# Designing a minibinder against the minor tail protein

The site considered here on the minor tail protein is almost all loop, with many aspartates and glutamates around a few aromatic rings. A binder has to fit this irregular surface and make up for the water it strips from those acidic groups.

Target sequence: MTELDLCEAIKAEIENATASLLLEYEDFDEQGEFKRKSPQVVSGYLPPKRSNEVPDFPHVIVRPSNGVTGDNGYTTCTVKLLIGCFSEEYDGYKNCFLVLDELKRAFMEKGTLARKYRFELPFSWEMFDDQPYPEWVIEVESRWSVYTPQEIPDKGVTGYDIHNEEDI

Starting minibinder, 63 residues: SREMREELERLVESKELMFMHRLRKLLSKGEITDESIEEFFAFVKAKLINFKRKVKEIVEKYS

Folding the sequences together gives this model.
């Protein structure tokens, strides 16, 4: 599916863009400091957590939201990016903006993923007032376009050109 | 100093929020087990070590 292939291309680009961004997660060293890792990038949904597992923060979830295939053959798709970060600090929400800045920079610099998925503006985000401290979240809407050929007669593929008709 | 006091107060507030978060998680489970209690107290121990270190750092900053 084109939309799922788009999400995999986005996931790979986010993994590359955030590979060096080391952020706290809810596990401790012997000194009581939170350990650090780059965001986990997931297509779709996080697995359900068991109560004794370390939380899956920081992360970016790549999820298709909606799309339209127009009569001009272009498909536009909104892909939600759910940024989650962990911090006990009062200003810990700032970690989400570090991730957001890397994503925005990467998409705008790249312009096109996998040689066919064009990044489109606007790039919009929202941080809701009711944040689940100490897990801070931003919801991002990223917009993408791709040409999706319609089933129309065109040059090169017609029943008149085909030498063998047994697969019709 | 007044700046040091304010910084210490923010640190205490942060630790209180984190403690309440972990306590809420423990209480939201349908069953409190020995394992979940041990996990909670492992958290408390780690945060007390961190808190002591941060208090020392703040005091040294203003000395």
């Amino acid at each position: 599916m084109t939309e799922l292939d788009l999400c995999e291309a986005i996931k790979a680009e986010i993994e590359n863009a955030t590979a060096s961004l080391l952020l706290e997660y809810e596990d401790f060293d012997e000194q009581g400091e939170f350990k650090r890792k780059s965001p986990q990038v997931v297509s779709g949904y996080l697995p359900p957590k068991r109560s004794n597992e370390v939380p899956d923060f920081p992360h970016v979830i790549v999820r298709p939201s909606n799309g339209v295939t127009g009569d001009n053959g272009y498909t536009t798709c909104t892909v939600k990016l759910l940024i989650g970060c962990f911090s006990e600090e009062y200003d810990g929400y700032k970690n989400c903006f570090l991730v957001l800045d890397e994503l925005k920079r990467a998409f705008m610099e790249k312009g096109t993923l996998a040689r066919k998925y064009r990044f489109e503006l606007p790039f919009s985000w929202e941080m809701f007032d009711d944040q689940p401290y100490p897990e801070w979240v931003i919801e991002v809407e990223s917009r993408w376009s791709v040409y999706t050929p319609q089933e129309i007669p065109d040059k090169g593929v017609t029943g008149y050109d085909i030498h063998n008709e047994e697969d019709i | 100093s007044r700046e040091m006091r304010e910084e210490l107060e923010r640190l205490v507030e942060s630790k209180e929020l984190m403690f309440m978060h972990r306590l809420r998680k423990l209480l939201s489970k349908g069953e409190i087990t020995d394992e979940s209690i041990e996990e909670f107290f492992a958290f408390v121990k780690a945060k007390l070590i961190n808190f002591k270190r941060k208090v020392k750092e703040i005091v040294e900053k203003y000395s």

Nothing here has been tested at the bench: all structures and all effects on binding are computed. Each candidate carries substitutions in the binder and is compared with the baseline, the best design up to that point. The first baseline is the starting design, which the model cannot place reliably on the target.

1. Ser14Leu/Lys29Ala/Asn50His ranks worse. The substitutions lie in helix 1, the connecting loop and helix 2, respectively. Neither this candidate nor the start docks convincingly, so contacts cannot explain the difference.

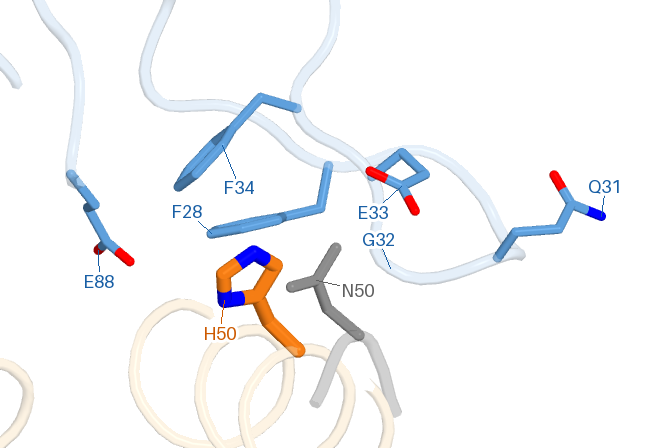
Asn50His near target Phe28, Gly32, Phe34 and Glu88, with the old side chain gray, the new one orange and target residues blue. Here and below, any dashes link polar atoms that lie close in one sampled model; a bond that most other predictions lack is treated as absent in the text.

2. His21Arg, in helix 1, brings a large predicted gain and becomes the baseline. The binder now takes a defined position, with Arg21 forming salt bridges to target Glu26 and Glu135. Arginine is longer than histidine and reliably positive, which probably lets it anchor the helix among these acids.

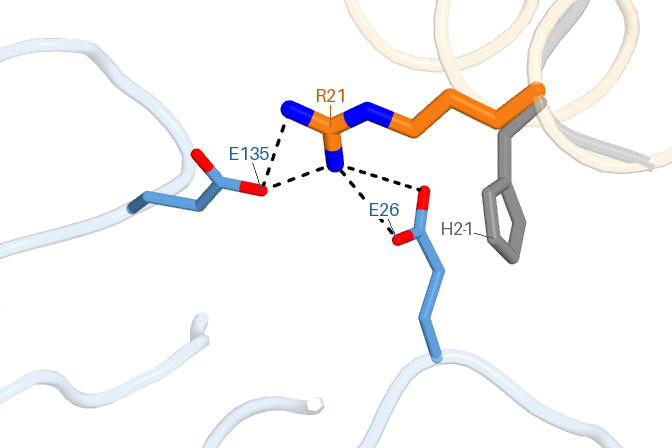
His21Arg with target Glu26 and Glu135, the old binder laid onto the new pose.

3. Arg10Trp is predicted to destabilize the complex severely. Arg10, in helix 1, rests against target Tyr90 and Tyr133, whereas the tryptophan variant has no reliable placement. A flexible, positive side chain may suit these rings better than a rigid, bulky one.

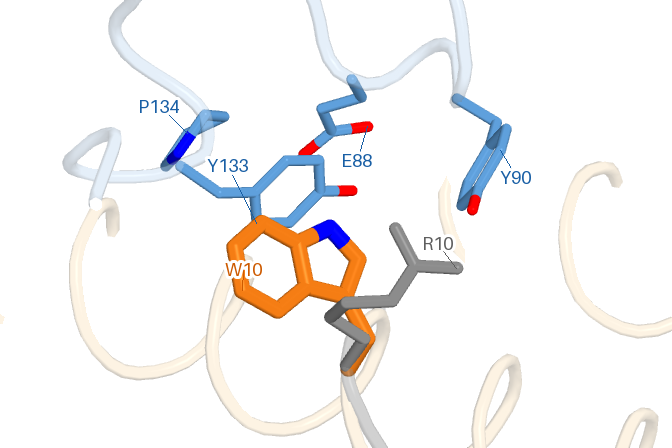
Arg10Trp near target Tyr90 and Tyr133, the variant laid onto the earlier design's pose.

4. With Ile49Thr, computed binding goes down sharply. Ile49, in helix 2, covers target Gly32, and with threonine the docking becomes uncertain. Glycine leaves its backbone exposed, and a smaller, more polar partner may cover it poorly.

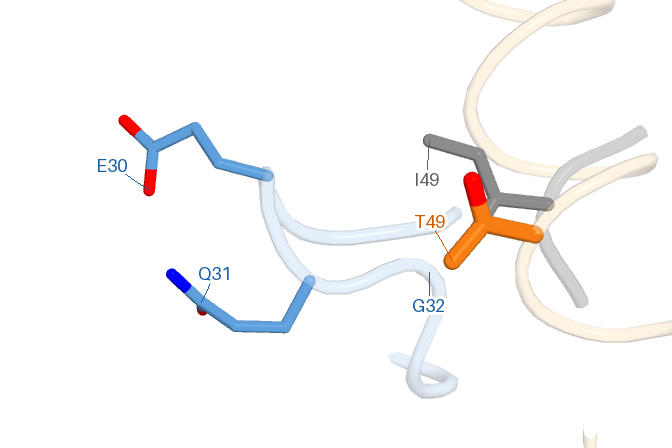
Ile49Thr beside target Glu30, Gln31 and Gly32.

5. Arg24Asn ranks better and is carried forward. Arg24, in helix 1, only grazes target Asn52, while the shorter asparagine settles against it. Binder Met18 and Lys54 also gain a packing contact and a salt bridge, respectively, with target Glu88, so the benefit may include a better seating of both helices.

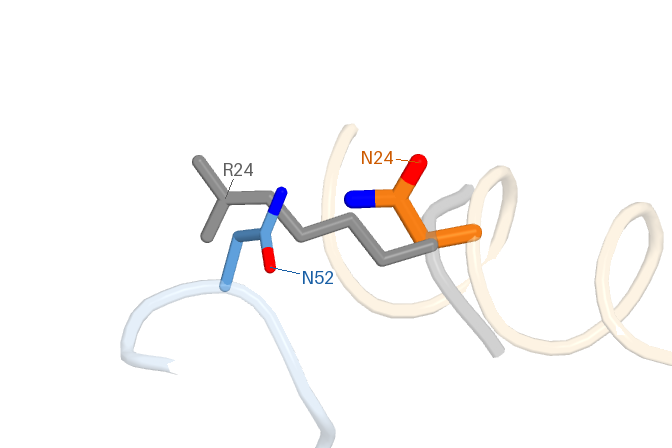
Arg24Asn with target Asn52.

6. Ser14Leu gives a large predicted loss. Serine hydrogen-bonds to target Glu88; leucine cannot, and leans on target Tyr133 instead. Binder Arg10 gains a hydrogen bond to target Tyr90 but leaves Tyr133, and binder Arg21 and Lys54 lose their contacts with target Pro55 and Glu88, respectively. In this setting, leaving that acid short of polar partners appears costly.

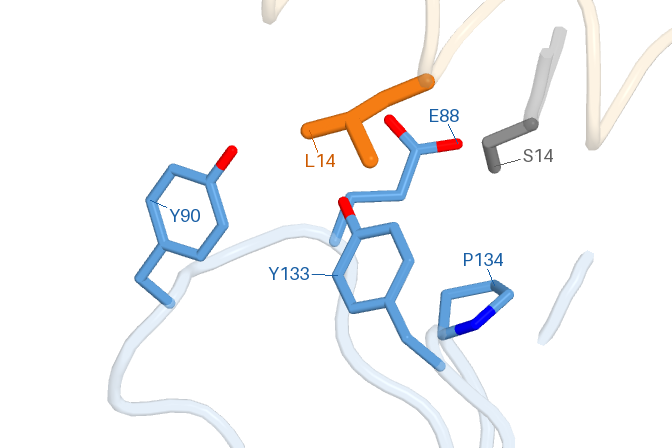
Ser14Leu among target Glu88, Tyr90, Tyr133 and Pro134.

7. Phe43Asn, in helix 2, is predicted to destabilize the complex. It trades contact with the ring of target Phe28 for a hydrogen bond to target Asp27, which apparently does not repay the lost aromatic packing.

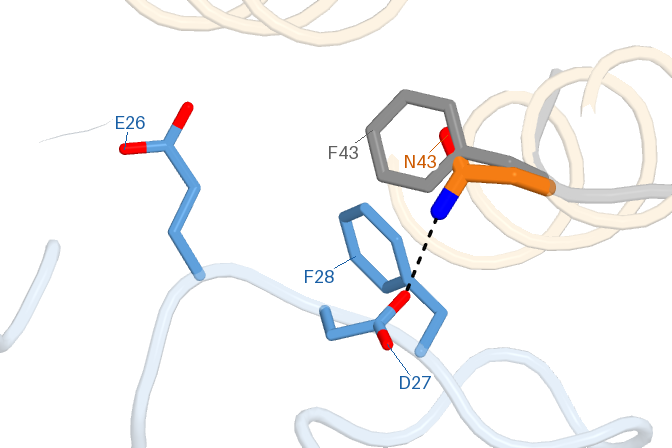
Phe43Asn beside target Asp27 and Phe28.

8. Lys47Met leaves computed binding essentially unchanged and is not kept. Both side chains lie against target Phe28 from helix 2, suggesting that the hydrocarbon stretch matters here more than the charge. A new hydrogen bond from binder Arg22 to the backbone of target Glu26 brings no evident benefit.

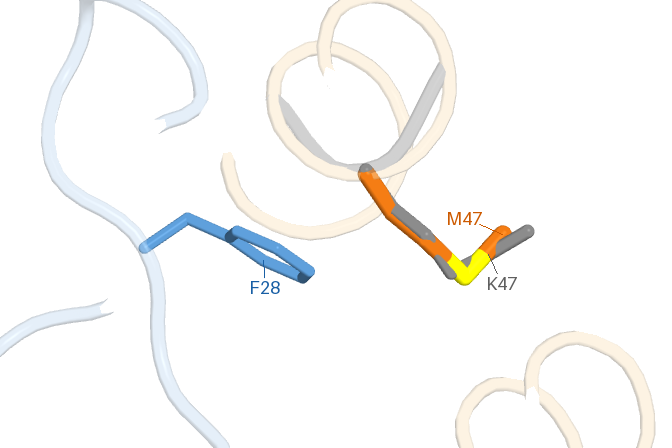
Lys47Met against target Phe28.

9. Ser14Leu/Lys47Met/Asn50Tyr yields a predicted gain and becomes the baseline. Leu14 contacts target Glu88, Tyr133 and Pro134, and Met47 stays on target Phe28. Tyr50 gives up asparagine's hydrogen bond to the backbone of target Gly32, but still touches that residue and Phe28, reaches Phe34 and hydrogen-bonds to Glu88. Elsewhere, binder Asn24 gains hydrogen bonds to target Asn52, while binder Arg21 loses its bridge to target Glu135.

Alone, Ser14Leu ranks far worse and Lys47Met is neutral, so tyrosine plausibly takes over serine's role at target Glu88. Asn50Tyr is not tried by itself, however, and the gain belongs to the combination.

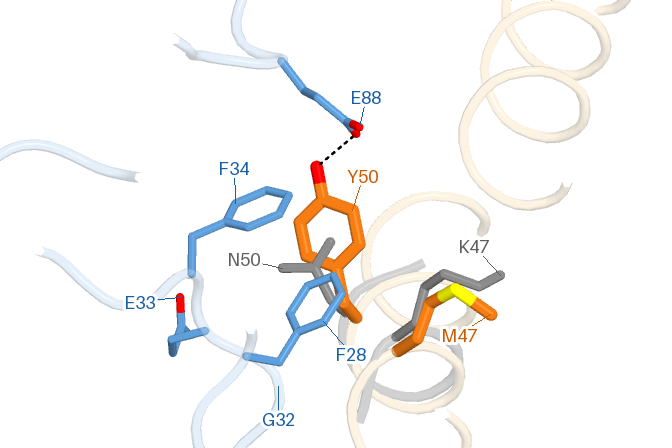
Asn50Tyr and Lys47Met with target Phe28, Gly32, Phe34 and Glu88.

10. Arg22Pro ranks far worse. The salt bridge to target Asp27 disappears, and neighboring binder Arg21 loses its hold on target Asn52 and Glu53. Proline lacks both a charge and a backbone NH, so it probably distorts helix 1 as well as removing an ion pair.

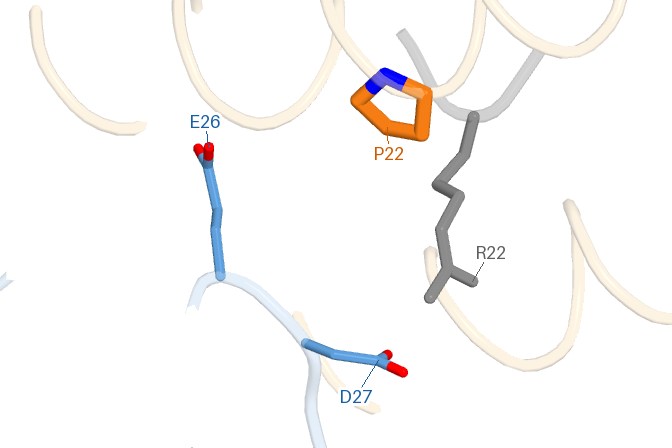
Arg22Pro beside target Glu26 and Asp27.

11. Glu7Phe makes little predicted difference, and the baseline stands. Phenylalanine, early in helix 1, lies against target Tyr90, which glutamate only brushes. Binder Arg10 loses its hydrogen bond to the same tyrosine, so the two effects may cancel.

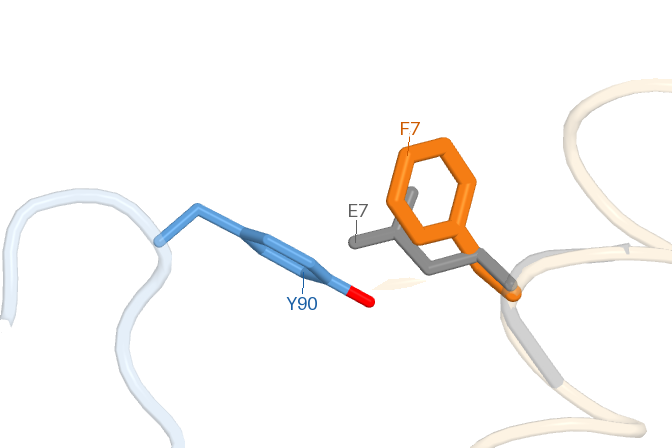
Glu7Phe with target Tyr90.

12. Computed binding goes down with Met18Ile/Tyr50Asn/Ser63Ala. Met18 reaches target Glu26, Phe28, Phe34 and Phe86, while the shorter, branched isoleucine misses Phe28 and Phe86. Asn50 regains the backbone bond to target Gly32 but loses Phe34 and Glu88. Position 63, at the binder's end, stays off the interface. Thinner coverage of the aromatic patch is a likely cause, though the substitutions cannot be separated.

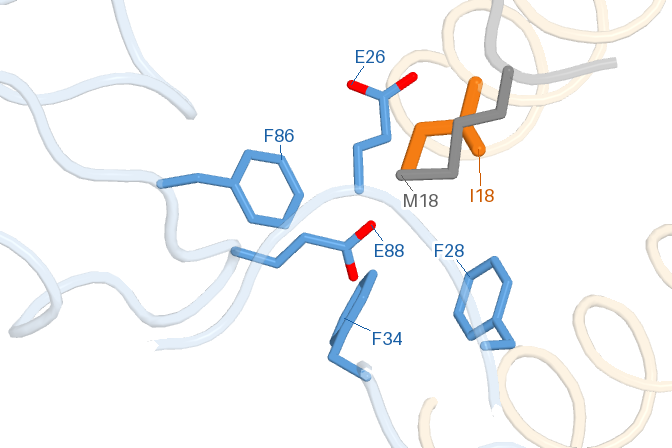
Met18Ile among target Glu26, Phe28, Phe34 and Phe86.

13. Glu7Pro/Leu14Lys/Arg53Lys produces a predicted loss. Pro7 makes no lasting contact with the target, and Lys14 keeps target Tyr133 and Pro134 but not Glu88. Lys53, in helix 2, retains the salt bridge to target Glu33 while its backbone hydrogen bond moves from Gly32 to Gln31. These modest shifts identify no single cause; proline may also strain helix 1.

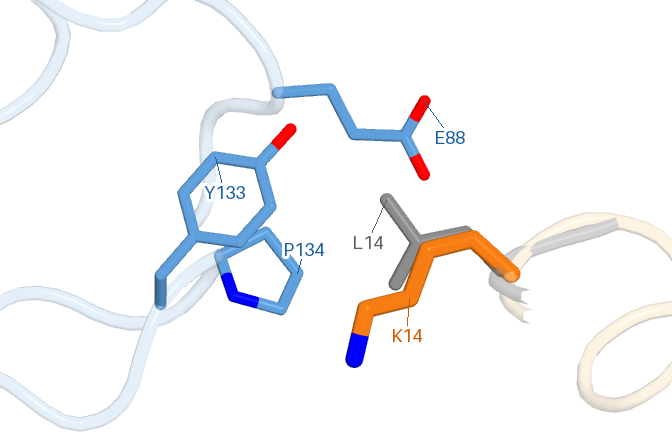
Leu14Lys near target Glu88, Tyr133 and Pro134.

14. Phe43Tyr ranks about level and is not adopted. The ring stays on target Phe28 and adds a contact with Asp27. The aromatic ring seems to be the useful part, with the hydroxyl merely tolerated.

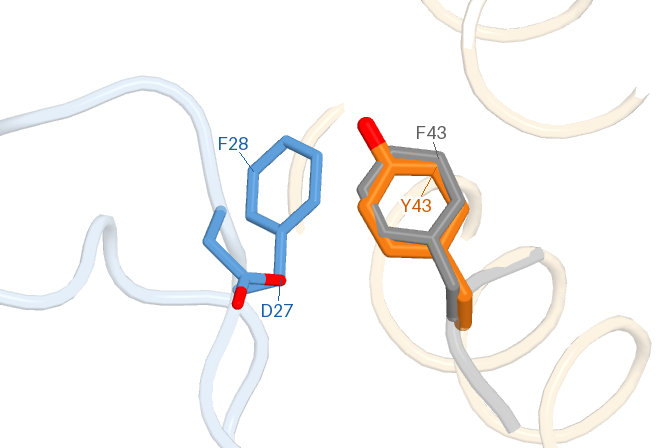
Phe43Tyr beside target Asp27 and Phe28.

15. Lys54Gln is predicted to destabilize the complex greatly. A salt bridge from helix 2 to target Glu89 gives way to a neutral hydrogen bond with Glu88. Binder Arg10 also loses target Tyr90 and Tyr133, and binder Arg21 its bond to the backbone of target Glu53. The charge seems to help hold the wider interface in register.

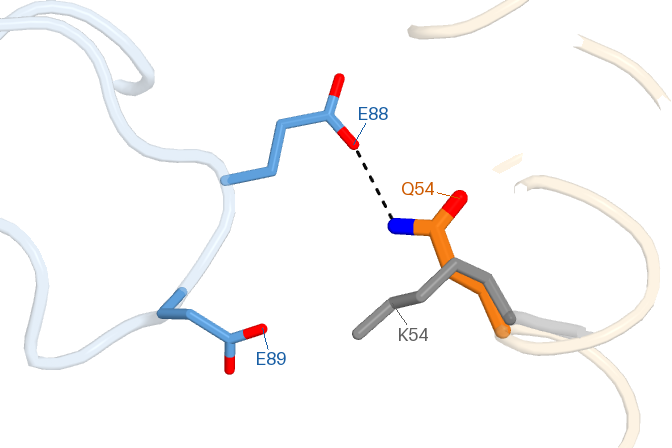
Lys54Gln with target Glu88 and Glu89.

16. For Phe43Leu, computed binding goes down. Leucine still touches target Phe28, but binder Tyr50 loses its packing against target Glu88. Taken with the asparagine and tyrosine results, this suggests that position 43 needs a ring and that hydrophobicity alone is not enough.

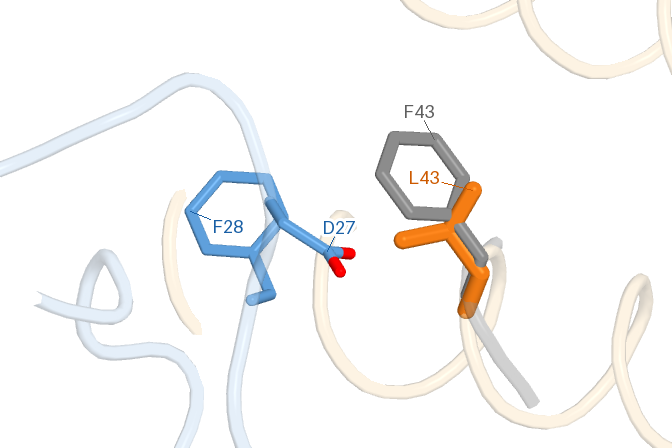
Phe43Leu beside target Asp27 and Phe28.

17. Arg10Met/Phe43Lys/Ala46Trp causes a large predicted loss. The model can no longer place the binder with confidence. In the baseline, Arg10 engages target Tyr90 and Tyr133, while Phe43 and Ala46 both meet target Phe28. Losing the arginine, losing the ring or crowding helix 2 with tryptophan could each contribute.

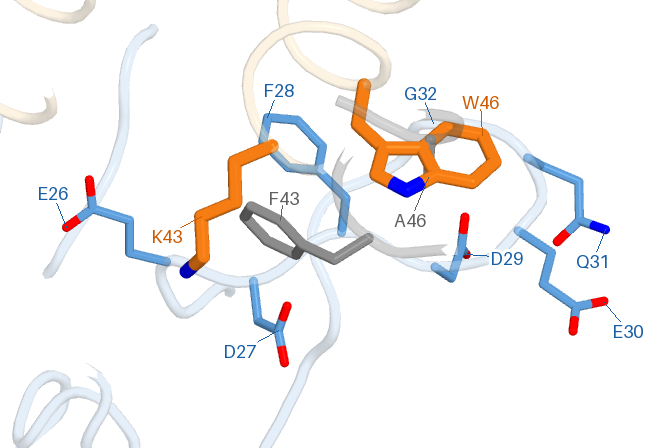
Ala46Trp and Phe43Lys along the target loop from Glu26 to Gly32.

18. Leu11Ser is predicted to be roughly neutral and is not kept. Serine, in helix 1, hydrogen-bonds to target Glu88, which leucine hardly reaches. However, binder Leu14 leaves target Tyr133 and binder Glu57 approaches the like-charged target Glu89, possibly offsetting the new bond.

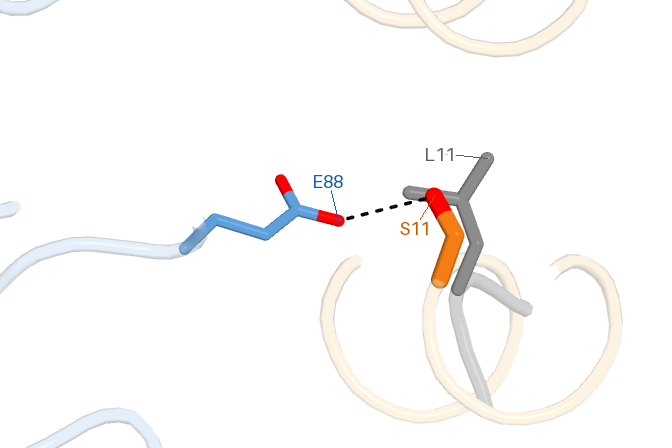
Leu11Ser with target Glu88.

The best design overall is candidate 9, which carries Ser14Leu/His21Arg/Arg24Asn/Lys47Met/Asn50Tyr relative to the start. It ranks far better than the starting design and has a confidently modelled interface.

Final sequence: SREMREELERLVELKELMFMRRLNKLLSKGEITDESIEEFFAFVKAMLIYFKRKVKEIVEKYS

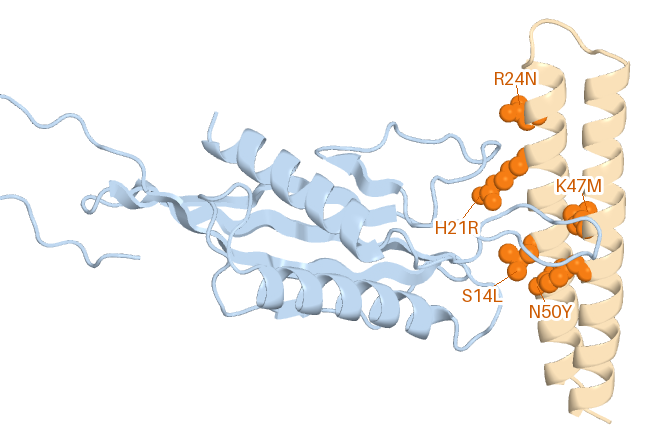
The final complex, with the target pale blue, the binder pale orange and side chains that differ from the start as orange spheres.

The predictions favor positive side chains facing this target's acidic loops. Binder Arg21, the clearest single gain, pairs with target Glu26, and binder Lys54 with Glu89. Binder Arg22, Arg53 and Lys15 meet target Asp27, Glu33 and Glu88, respectively, though their charges are not tested in isolation. At the edges, the model prefers binder Arg10 against target Tyr90 and Tyr133, and the compact, polar binder Asn24 against target Asn52.

The favored design also covers the target's aromatic patch around Phe28 and Phe34, using an aromatic ring at binder position 43, a small Ala46, flexible chains at 18 and 47, and Tyr50. Binder Ile49 covers target Gly32. Leucine at binder position 14 is favored only together with Met47 and Tyr50, whose hydroxyl gives target Glu88 a hydrogen bond.

The predictions argue against neutralizing binder Lys54, putting proline at 22 or tryptophan at 10, replacing Ile49 with threonine, and removing the ring at 43. Extra contacts at binder positions 7 and 11 bring no computed benefit, perhaps because they come at the expense of existing ones.